Designing a minibinder against a Halovivax DUF7344 protein

A tryptophan, followed directly by a pair of arginines, is the most conspicuous residue of this binding site. It belongs to our target, a DUF7344 domain-containing protein from Halovivax (the sequence may be just one domain), where the site is mostly helical and mixes nonpolar and charged side chains. The binder has 83 residues. Every structure here is computed, as is every verdict on whether a mutation helps, hurts or preserves binding; nothing is measured.

Target: MNPHITHSSRRRTDPDLPVSVALETLSNEWRRRTLSLLSGHEMMTVDELAEALAVEGGDLPAETLHLELHHCHLPKLADAGLVRYDAERHRVHARTHSGELDSLLEAVRASDRVA

Starting binder: SFSFFSSDDENLKTILKILLQLIRLLAQGGGKFINIFIQVFRVAEEEFKDSEEFQKFKKELIEYLEEHGKNSEELRKVLEEIR

The two are predicted to dock like this:
Amino acid sequence: MNPHITHSSRRRTDPDLPVSVALETLSNEWRRRTLSLLSGHEMMTVDELAEALAVEGGDLPAETLHLELHHCHLPKLADAGLVRYDAERHRVHARTHSGELDSLLEAVRASDRVA
Amino acid sequence: SFSFFSSDDENLKTILKILLQLIRLLAQGGGKFINIFIQVFRVAEEEFKDSEEFQKFKKELIEYLEEHGKNSEELRKVLEEIR
């Protein structure tokens, strides 16, 4: 008996995200800030995420950020395996990272704070 | 290569900031950052091999590692890999 998930999530030894793809995905500040916000939460709705980003940045309204998150940033983050995005329910789930990817994400968050 | 990067200057600056932060973490005894530093460095080297700014960074980085690798196994290991 097994659950019929259309994707494999048991990938503890997968070759992992190439560092070049991770760096590409992390080149955008909205995607980096999204990962930072999720580090304190198991799940956020897209509306919650957009509101938090709008308060931090102040340049784009939350409604605009919601659309960009839904159509661009969250799909890119999910394709890279950095989040799990339920586009139908507009929910973003944190993913646990280990090994070298976790170390990269730690360094990236620290480099953003040094401004 | 990094086809999604919109500007070589912006991409280079971002990667150099990450490398500098990784060096700081390595200097604090963070051995878990050795492999990811090398991987990020090799991505940067491949993408920016013709960049005068990257080559200057690389030269300065090697000088730093030669000076400080005497007292840090982590920095010595990185130096051996990127030299």

The starting binder makes contact mainly through two helices. On the first, I18, Q21, L22 and L25 lie along the target's A107 to S111 stretch. On the second, K32, F33, N35, I36, Q39 and V43 span a surface running from the target's E106 and E100 to its V19 and L23. Each trial mutates the best binder so far, called the parent, and is compared with it.

In the first trial, F5M/Q21W/L22R/V43L, the predicted bond with the target is far weaker than the parent's. The variant finds no reliable pose. In the parent, Q21 and L22 both rest on the target's A107, V43 meets its S20 and L23, and F5, in a loop, has no steady partner. Bulk and charge may fit poorly against a small alanine, but any of the four mutations could contribute.

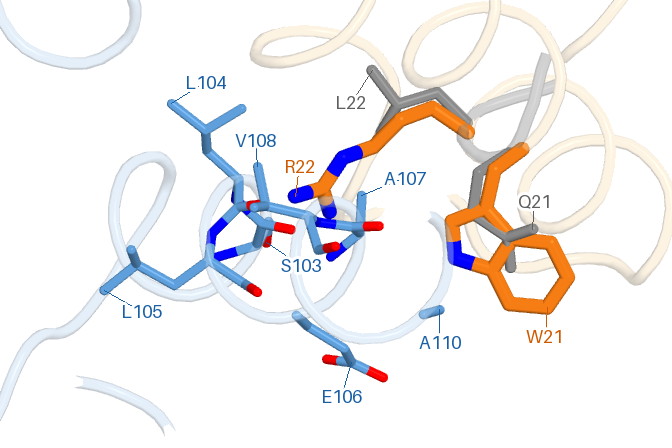
Q21W and L22R overlaid on the parent's pose near target A107 and A110, with old side chains gray, new ones orange and target residues blue. Dashes in these pictures mark polar contacts in a single prediction; the text counts only contacts that most of the models share.

In simulations, R24A/F33Y/I36K binds far less favorably than the parent. Its placement is uncertain, so only the old contacts can guide us. Binder R24 has no lasting ones, F33 lies against target S103 and E106, and I36 nestles among target V19, E100 and L104. The lysine is a natural suspect, since it brings charge to a partly greasy spot.

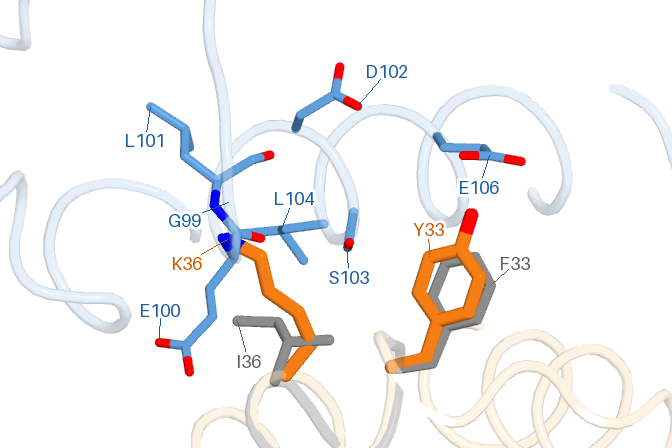
I36K and F33Y overlaid on the parent's pose near target E100, S103, L104 and E106.

I36K alone is classed as strongly affinity-reducing by the prediction. Again no dependable pose emerges, so this mutation is enough to do the damage. Although the target's E100 could offer a countercharge, the likely lesson is that its V19 and L104 need a nonpolar neighbor.

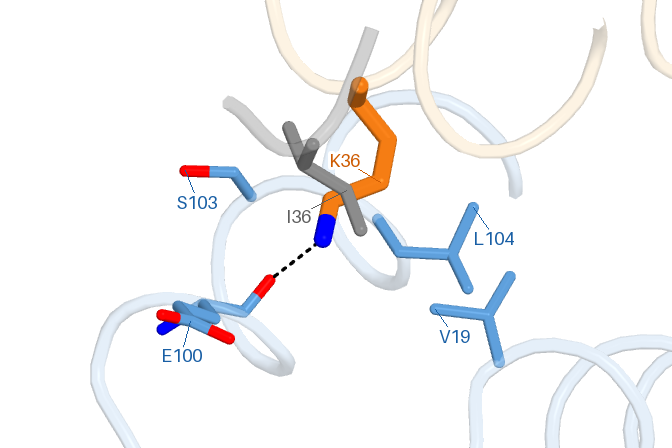
I36K beside target V19, E100, S103 and L104.

Predicted affinity after V40L stands far below the parent's. The valine, on the second helix, only grazes target V19, L23 and L104, yet the leucine variant has no convincing pose. Those light contacts do not explain the loss. Perhaps a longer side chain crowds the interface or the binder's own core.

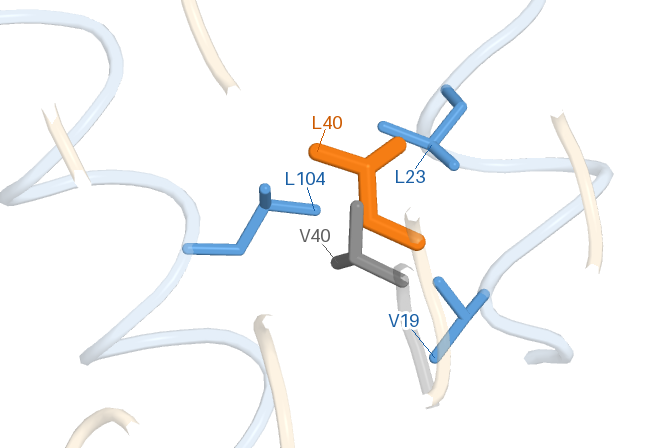
V40L beside target V19, L23 and L104.

With F5L/K32R/I36A, the modelled bond is much weaker than in the parent. Binder L5 picks up target S27, and the new arginine keeps the salt bridge to target E106 while adding a backbone hydrogen bond with target S103. But A36 only brushes target E100, S103 and L104, and no longer reaches V19. Lost packing there plausibly outweighs the gains.

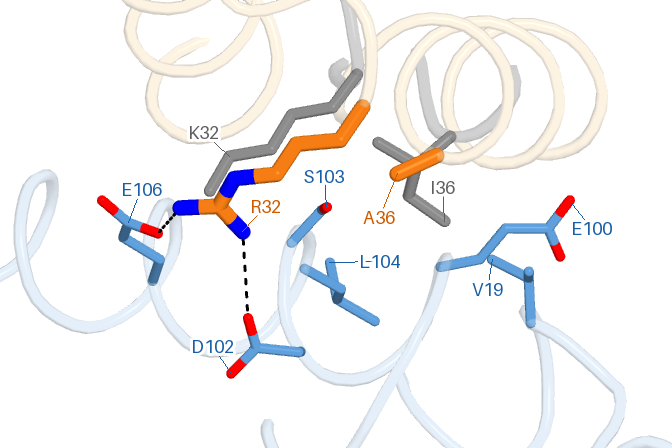
I36A and K32R near target V19, S103, L104 and E106.

The K32R variant binds about as favorably as the parent in simulations. Lysine and arginine, both long and positive, make the same salt bridge to target E106. That shifts suspicion for the previous loss toward the other mutations. A tie does not replace the parent, so the starting binder stays.

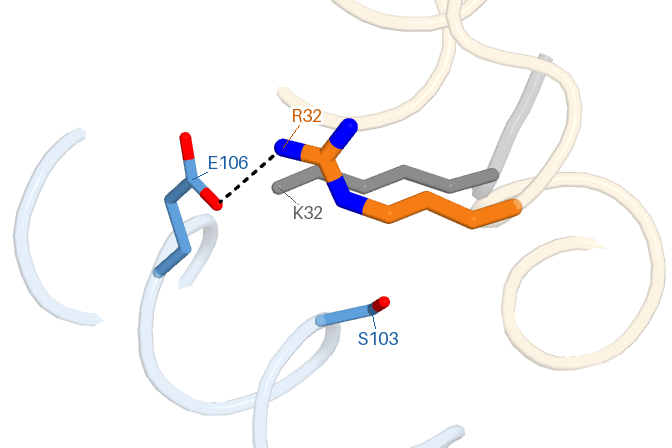
K32R near target S103 and E106.

The prediction classes K17R/K32F/Q39E as sharply affinity-reducing. No clear pose is found. In the parent, K17 skims target S111, K32 pairs with target E106, and Q39 touches target V19 and hydrogen-bonds to E100. Phenylalanine cannot form a salt bridge, and E39 would face another acid, so there are at least two plausible causes.

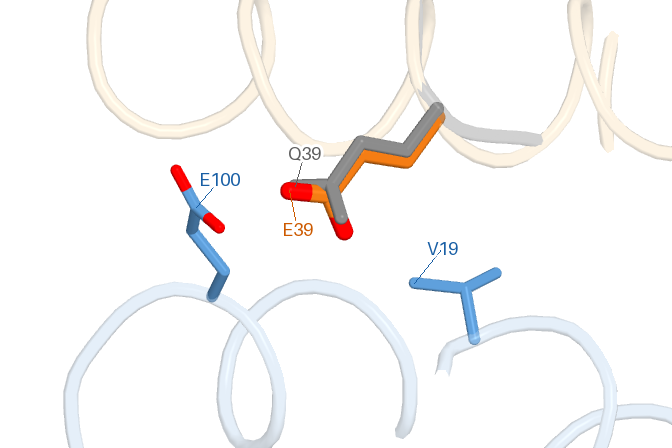
Q39E overlaid on the parent's pose near target V19 and E100.

After F5G/Q21I/F33Y/I36R, computed affinity falls far below the parent's. The binding arrangement is unresolved. Besides altering the loop, these mutations replace the binder's Q21 against target A107, A110 and S111, and its F33 against target S103 and E106. Arginine at 36 probably repeats lysine's problem, which leaves the others hard to judge.

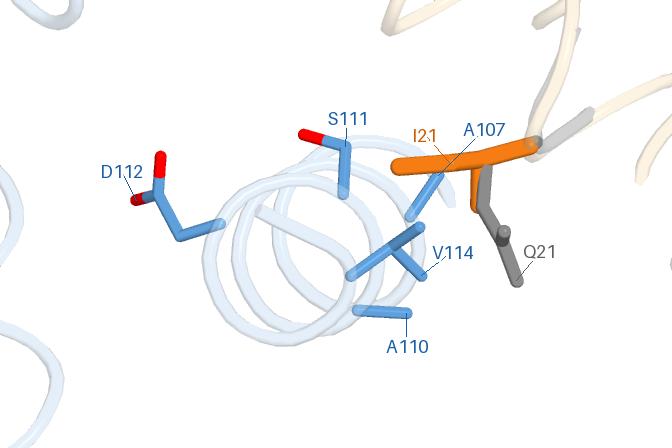
Q21I overlaid on the parent's pose near target A107, A110 and S111.

In the F2Y/Q21E/R24Q/K32Y variant, the bond is predicted to be far weaker than the parent's. It lacks a trustworthy pose. The parent's F2 leans on target L23, and its R24 has no steady contact. The mutations at 21, 24 and 32 all make the binder more negative beside an acid-bearing helix, and tyrosine cannot keep the salt bridge to target E106. Both effects may matter.

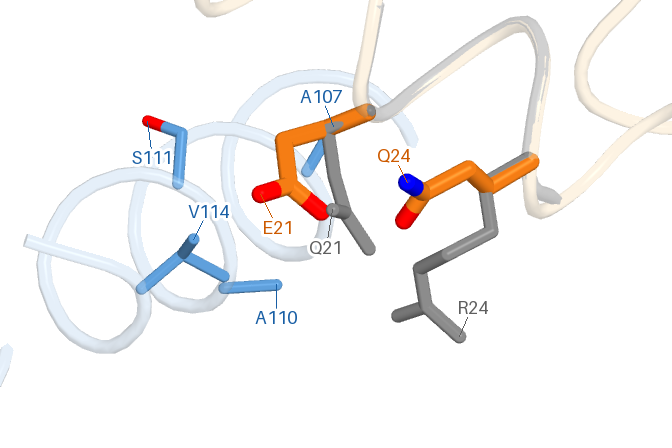
Q21E and R24Q overlaid on the parent's pose near target A107, A110, S111 and V114.

Simulations have T14L binding more favorably than the parent. The threonine, on the first helix, has no stable contact, whereas leucine reaches target S27. Nearby, binder K17 now settles against target S111. A longer nonpolar side chain seems to fill unused space, and this single mutant becomes the parent.

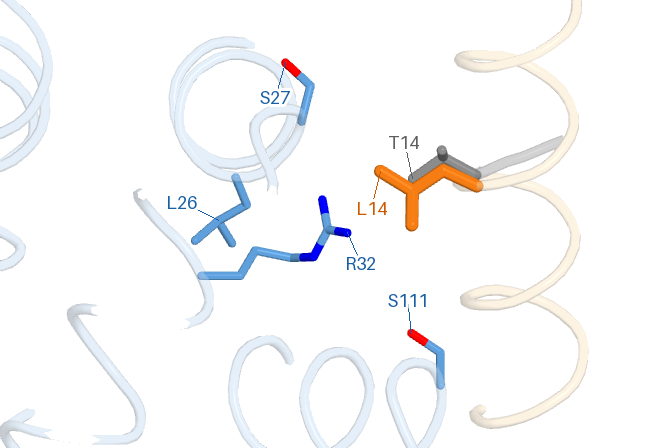
T14L near target L26, S27, R32 and S111.

E10Q comes out as roughly affinity-neutral in the prediction. Neither glutamate nor glutamine holds a contact from this first-helix position, which probably explains why removing the charge matters little. The parent keeps E10.

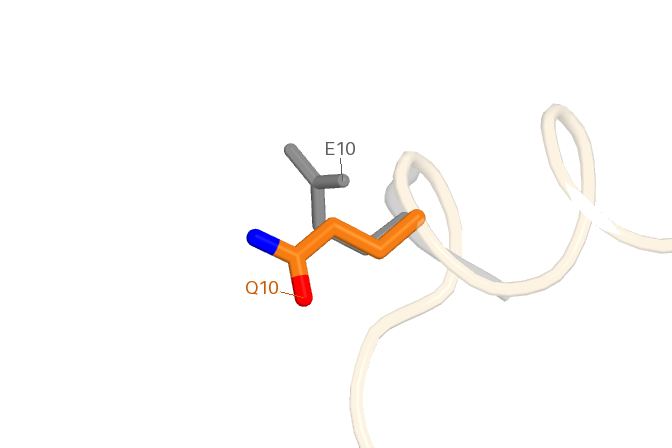
E10Q, with no target residue close enough to draw.

Expected affinity after K17L/L25K/K32Y/I36V stands below the parent's. Binder K25 trades leucine's packing on target A107 for a salt bridge to E106, while Y32 gives up that bridge and hardly touches target S103. L17 keeps a backbone hydrogen bond with target S111 but loses the packing, and V36 keeps target L104 but loses V19. Binder L14 also slides from target S27 to R32, and binder N35 loses its hydrogen bond to target E100. Relocating the salt bridge apparently does not make up for all this, and the parent stays.

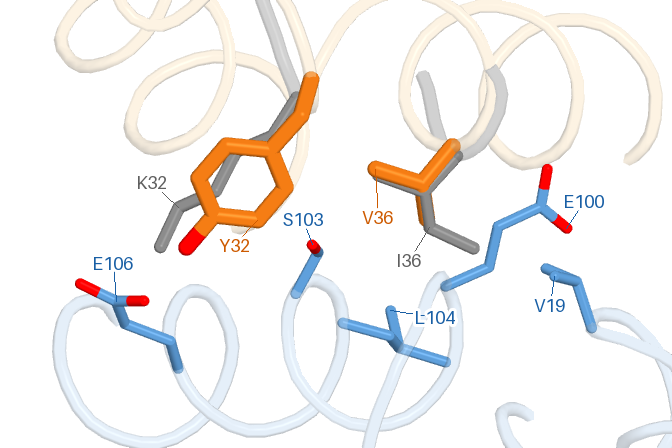
I36V and K32Y near target V19, S103, L104 and E106.

With F5L/E10Q/E47K, the computed bond is about as strong as the parent's. These positions, in the loop and on the two helices, have no persistent target contact before or after. That fits the tie, and none of the mutations is kept.

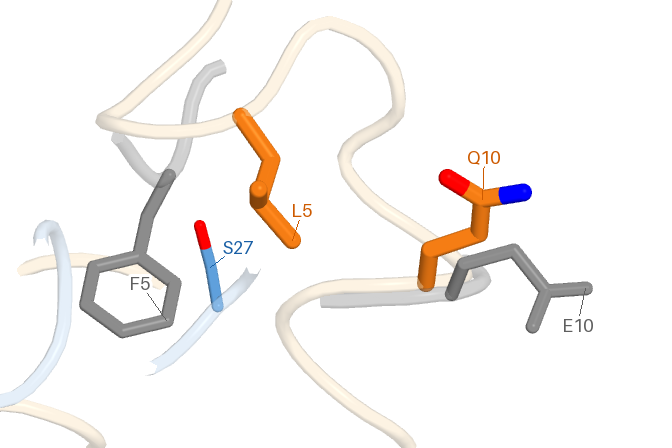
F5L and E10Q near target S27, with the old binder overlaid on the new pose.

F2N/N35E/Q39L binds much less favorably than the parent in simulations. No pose is well supported. The parent's F2 covers target L23 and E24, while its N35 and Q39 both hydrogen-bond to target E100. The variant removes the ring and both donors and sets an acid beside E100, so the blame cannot be pinned on one mutation.

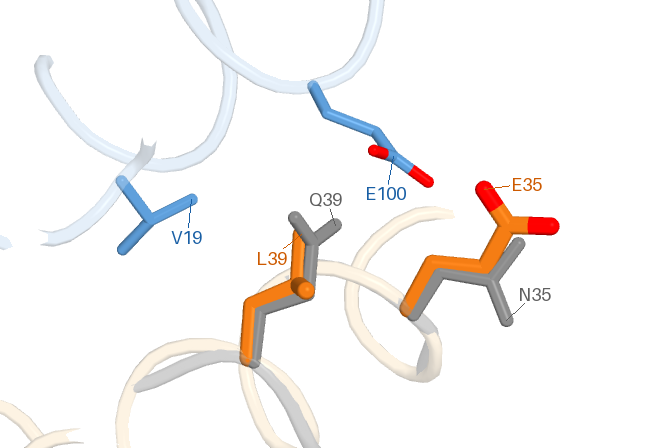
Q39L and N35E overlaid on the parent's pose near target V19 and E100.

N11L/I36V/Q39L/E47K is classed as affinity-enhancing by the prediction. The pose shifts. Where binder N11 only skimmed target S27, leucine now lies across L23, E24 and S27, and binder L14 adds target L23, L26 and R32. V36 leaves target V19 to sit on E100, S103 and L104, while L39 gives up a hydrogen bond and packs against target D16, V19 and E100. Binder K47 forms a salt bridge with target E24, where the old glutamate had no partner.

The two first-helix leucines appear to form a broader nonpolar patch, though no mutation can take sole credit. Three of the four have already appeared in variants that tied or lost, a sign that their value depends on their neighbors and the pose. All four pass into the new parent.

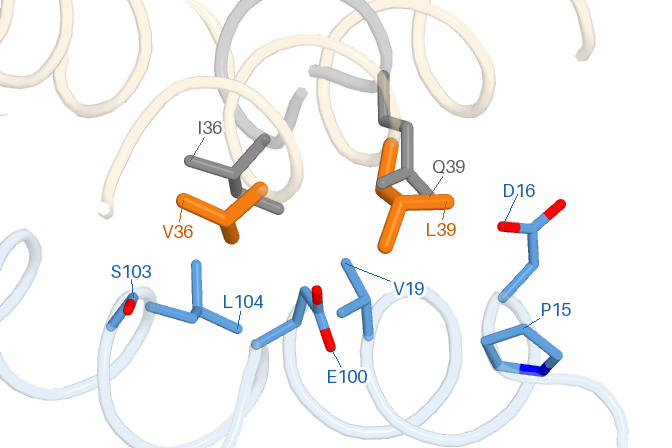
I36V and Q39L near target D16, V19, E100 and L104.

Modelled affinity after F4Y/L14V/L22H/R24L stands far below the new parent's. The variant has no secure pose. In the parent, F4 touches target C72, L22 rests on target A107, R24 grazes target V114, and L14 spans target L23, L26, S27 and R32. Valine may be too short for that span, and histidine may be too polar for position 22.

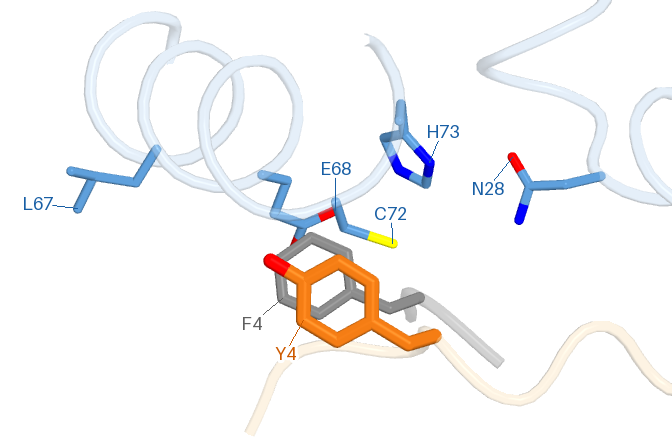
F4Y near target E68, C72 and H73.

In the Q21H/R42F/E46K/K47V variant, the expected bond is weaker than the parent's. Binder H21 retains target A107 and A110 but loses S111, and V47 cannot keep the salt bridge to target E24. F42 drops arginine's faint contact with target D16, and position 46 stays out of contact. The losses at 21 and 47 are the likeliest causes, and the parent is unchanged.

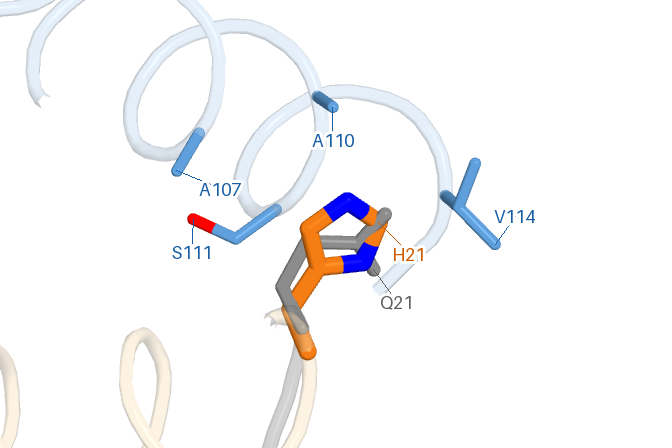
Q21H near target A107, A110 and S111.

In simulations, S6H/I18F/L25I binds far less favorably than the parent. Binder F18 touches more than isoleucine did, adding target A107 and S111 to L104 and V108, but the pose moves. Position 25 slips from target A107 to A110 and V114, and H6 loses serine's hydrogen bond to target S27. Although binder Q21 and F33 gain contacts, L11 and L14 both come off target L23. The large ring may push the helix away from that patch, so more contact at one position need not mean a better interface.

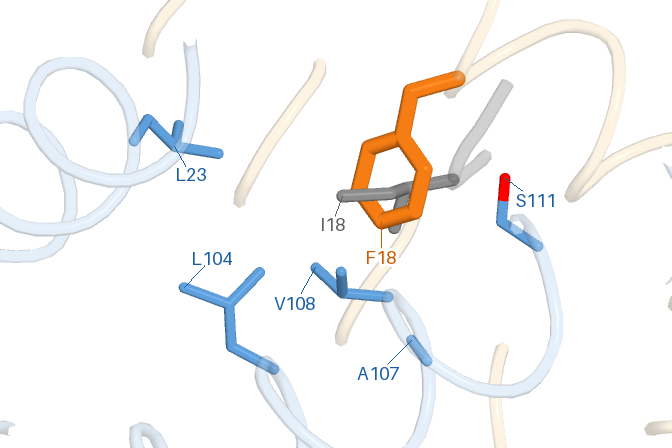
I18F near target L104, A107, V108 and S111.

The prediction classes I18V/K32R/R42L as affinity-enhancing. Binder V18 keeps target V108 but releases L104, the arginine at 32 preserves the bridge to target E106, and position 42 exchanges a glancing contact with target D16 for equally light ones with R12 and T13. Binder N35 loses its hydrogen bond to target E100. These contacts do not explain the gain, though a smaller residue at 18 might let the helix sit more comfortably. All three mutations are kept.

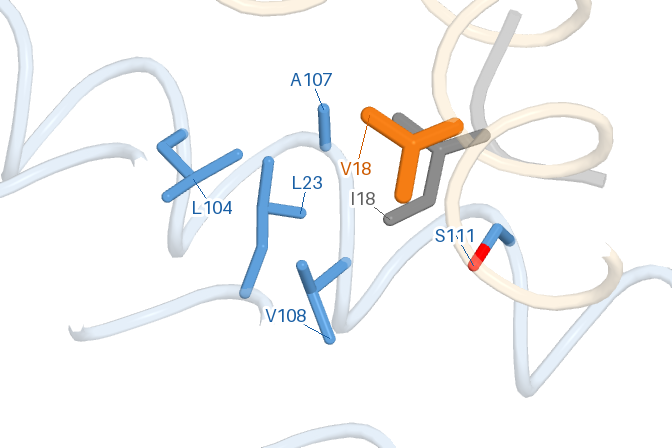
I18V near target L23, L104 and V108.

That variant is the best design of the run. It carries N11L/T14L/I18V/K32R/I36V/Q39L/R42L/E47K, has a confidently modelled interface and is predicted to bind far better than the starting binder.

Final binder: SFSFFSSDDELLKLILKVLLQLIRLLAQGGGRFINVFILVFLVAEEKFKDSEEFQKFKKELIEYLEEHGKNSEELRKVLEEIR

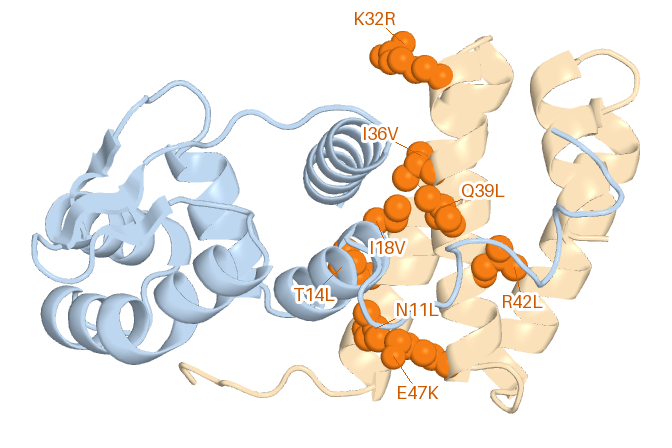
The final complex, with the target pale blue, the binder pale orange and side chains that differ from the start as orange spheres.

What the predictions favor against this target is a broad nonpolar face built from modestly sized side chains. Target L23 is a focal point, met by binder L11, L14, I15, V40 and V43. Leucine at 14 has the clearest support, since it helps on its own. Binder V18 and L22 cover target V108 and A107, with Q21 on A110 and S111, while binder F33, V36 and L39 cover the target's S103, L104, E100 and V19. Position 36 appears to need a medium nonpolar side chain, isoleucine or valine depending on context.

Around that face, the predictions favor positive charges opposite the target's acids: lysine or arginine at binder position 32 for E106, and, in the final pose, K47 for E24 and K17 for D112. Binder S6 adds hydrogen bonds to target S27 and R31.

The clearest things to avoid are lysine at binder position 36 and leucine at 40, each very costly alone in the starting design. On less direct evidence, from mutations made in groups, the predictions also disfavor alanine or arginine at 36, an aromatic at 18 or 32, replacing Q21 or L22, shortening L14, and placing an acid opposite the target's E100.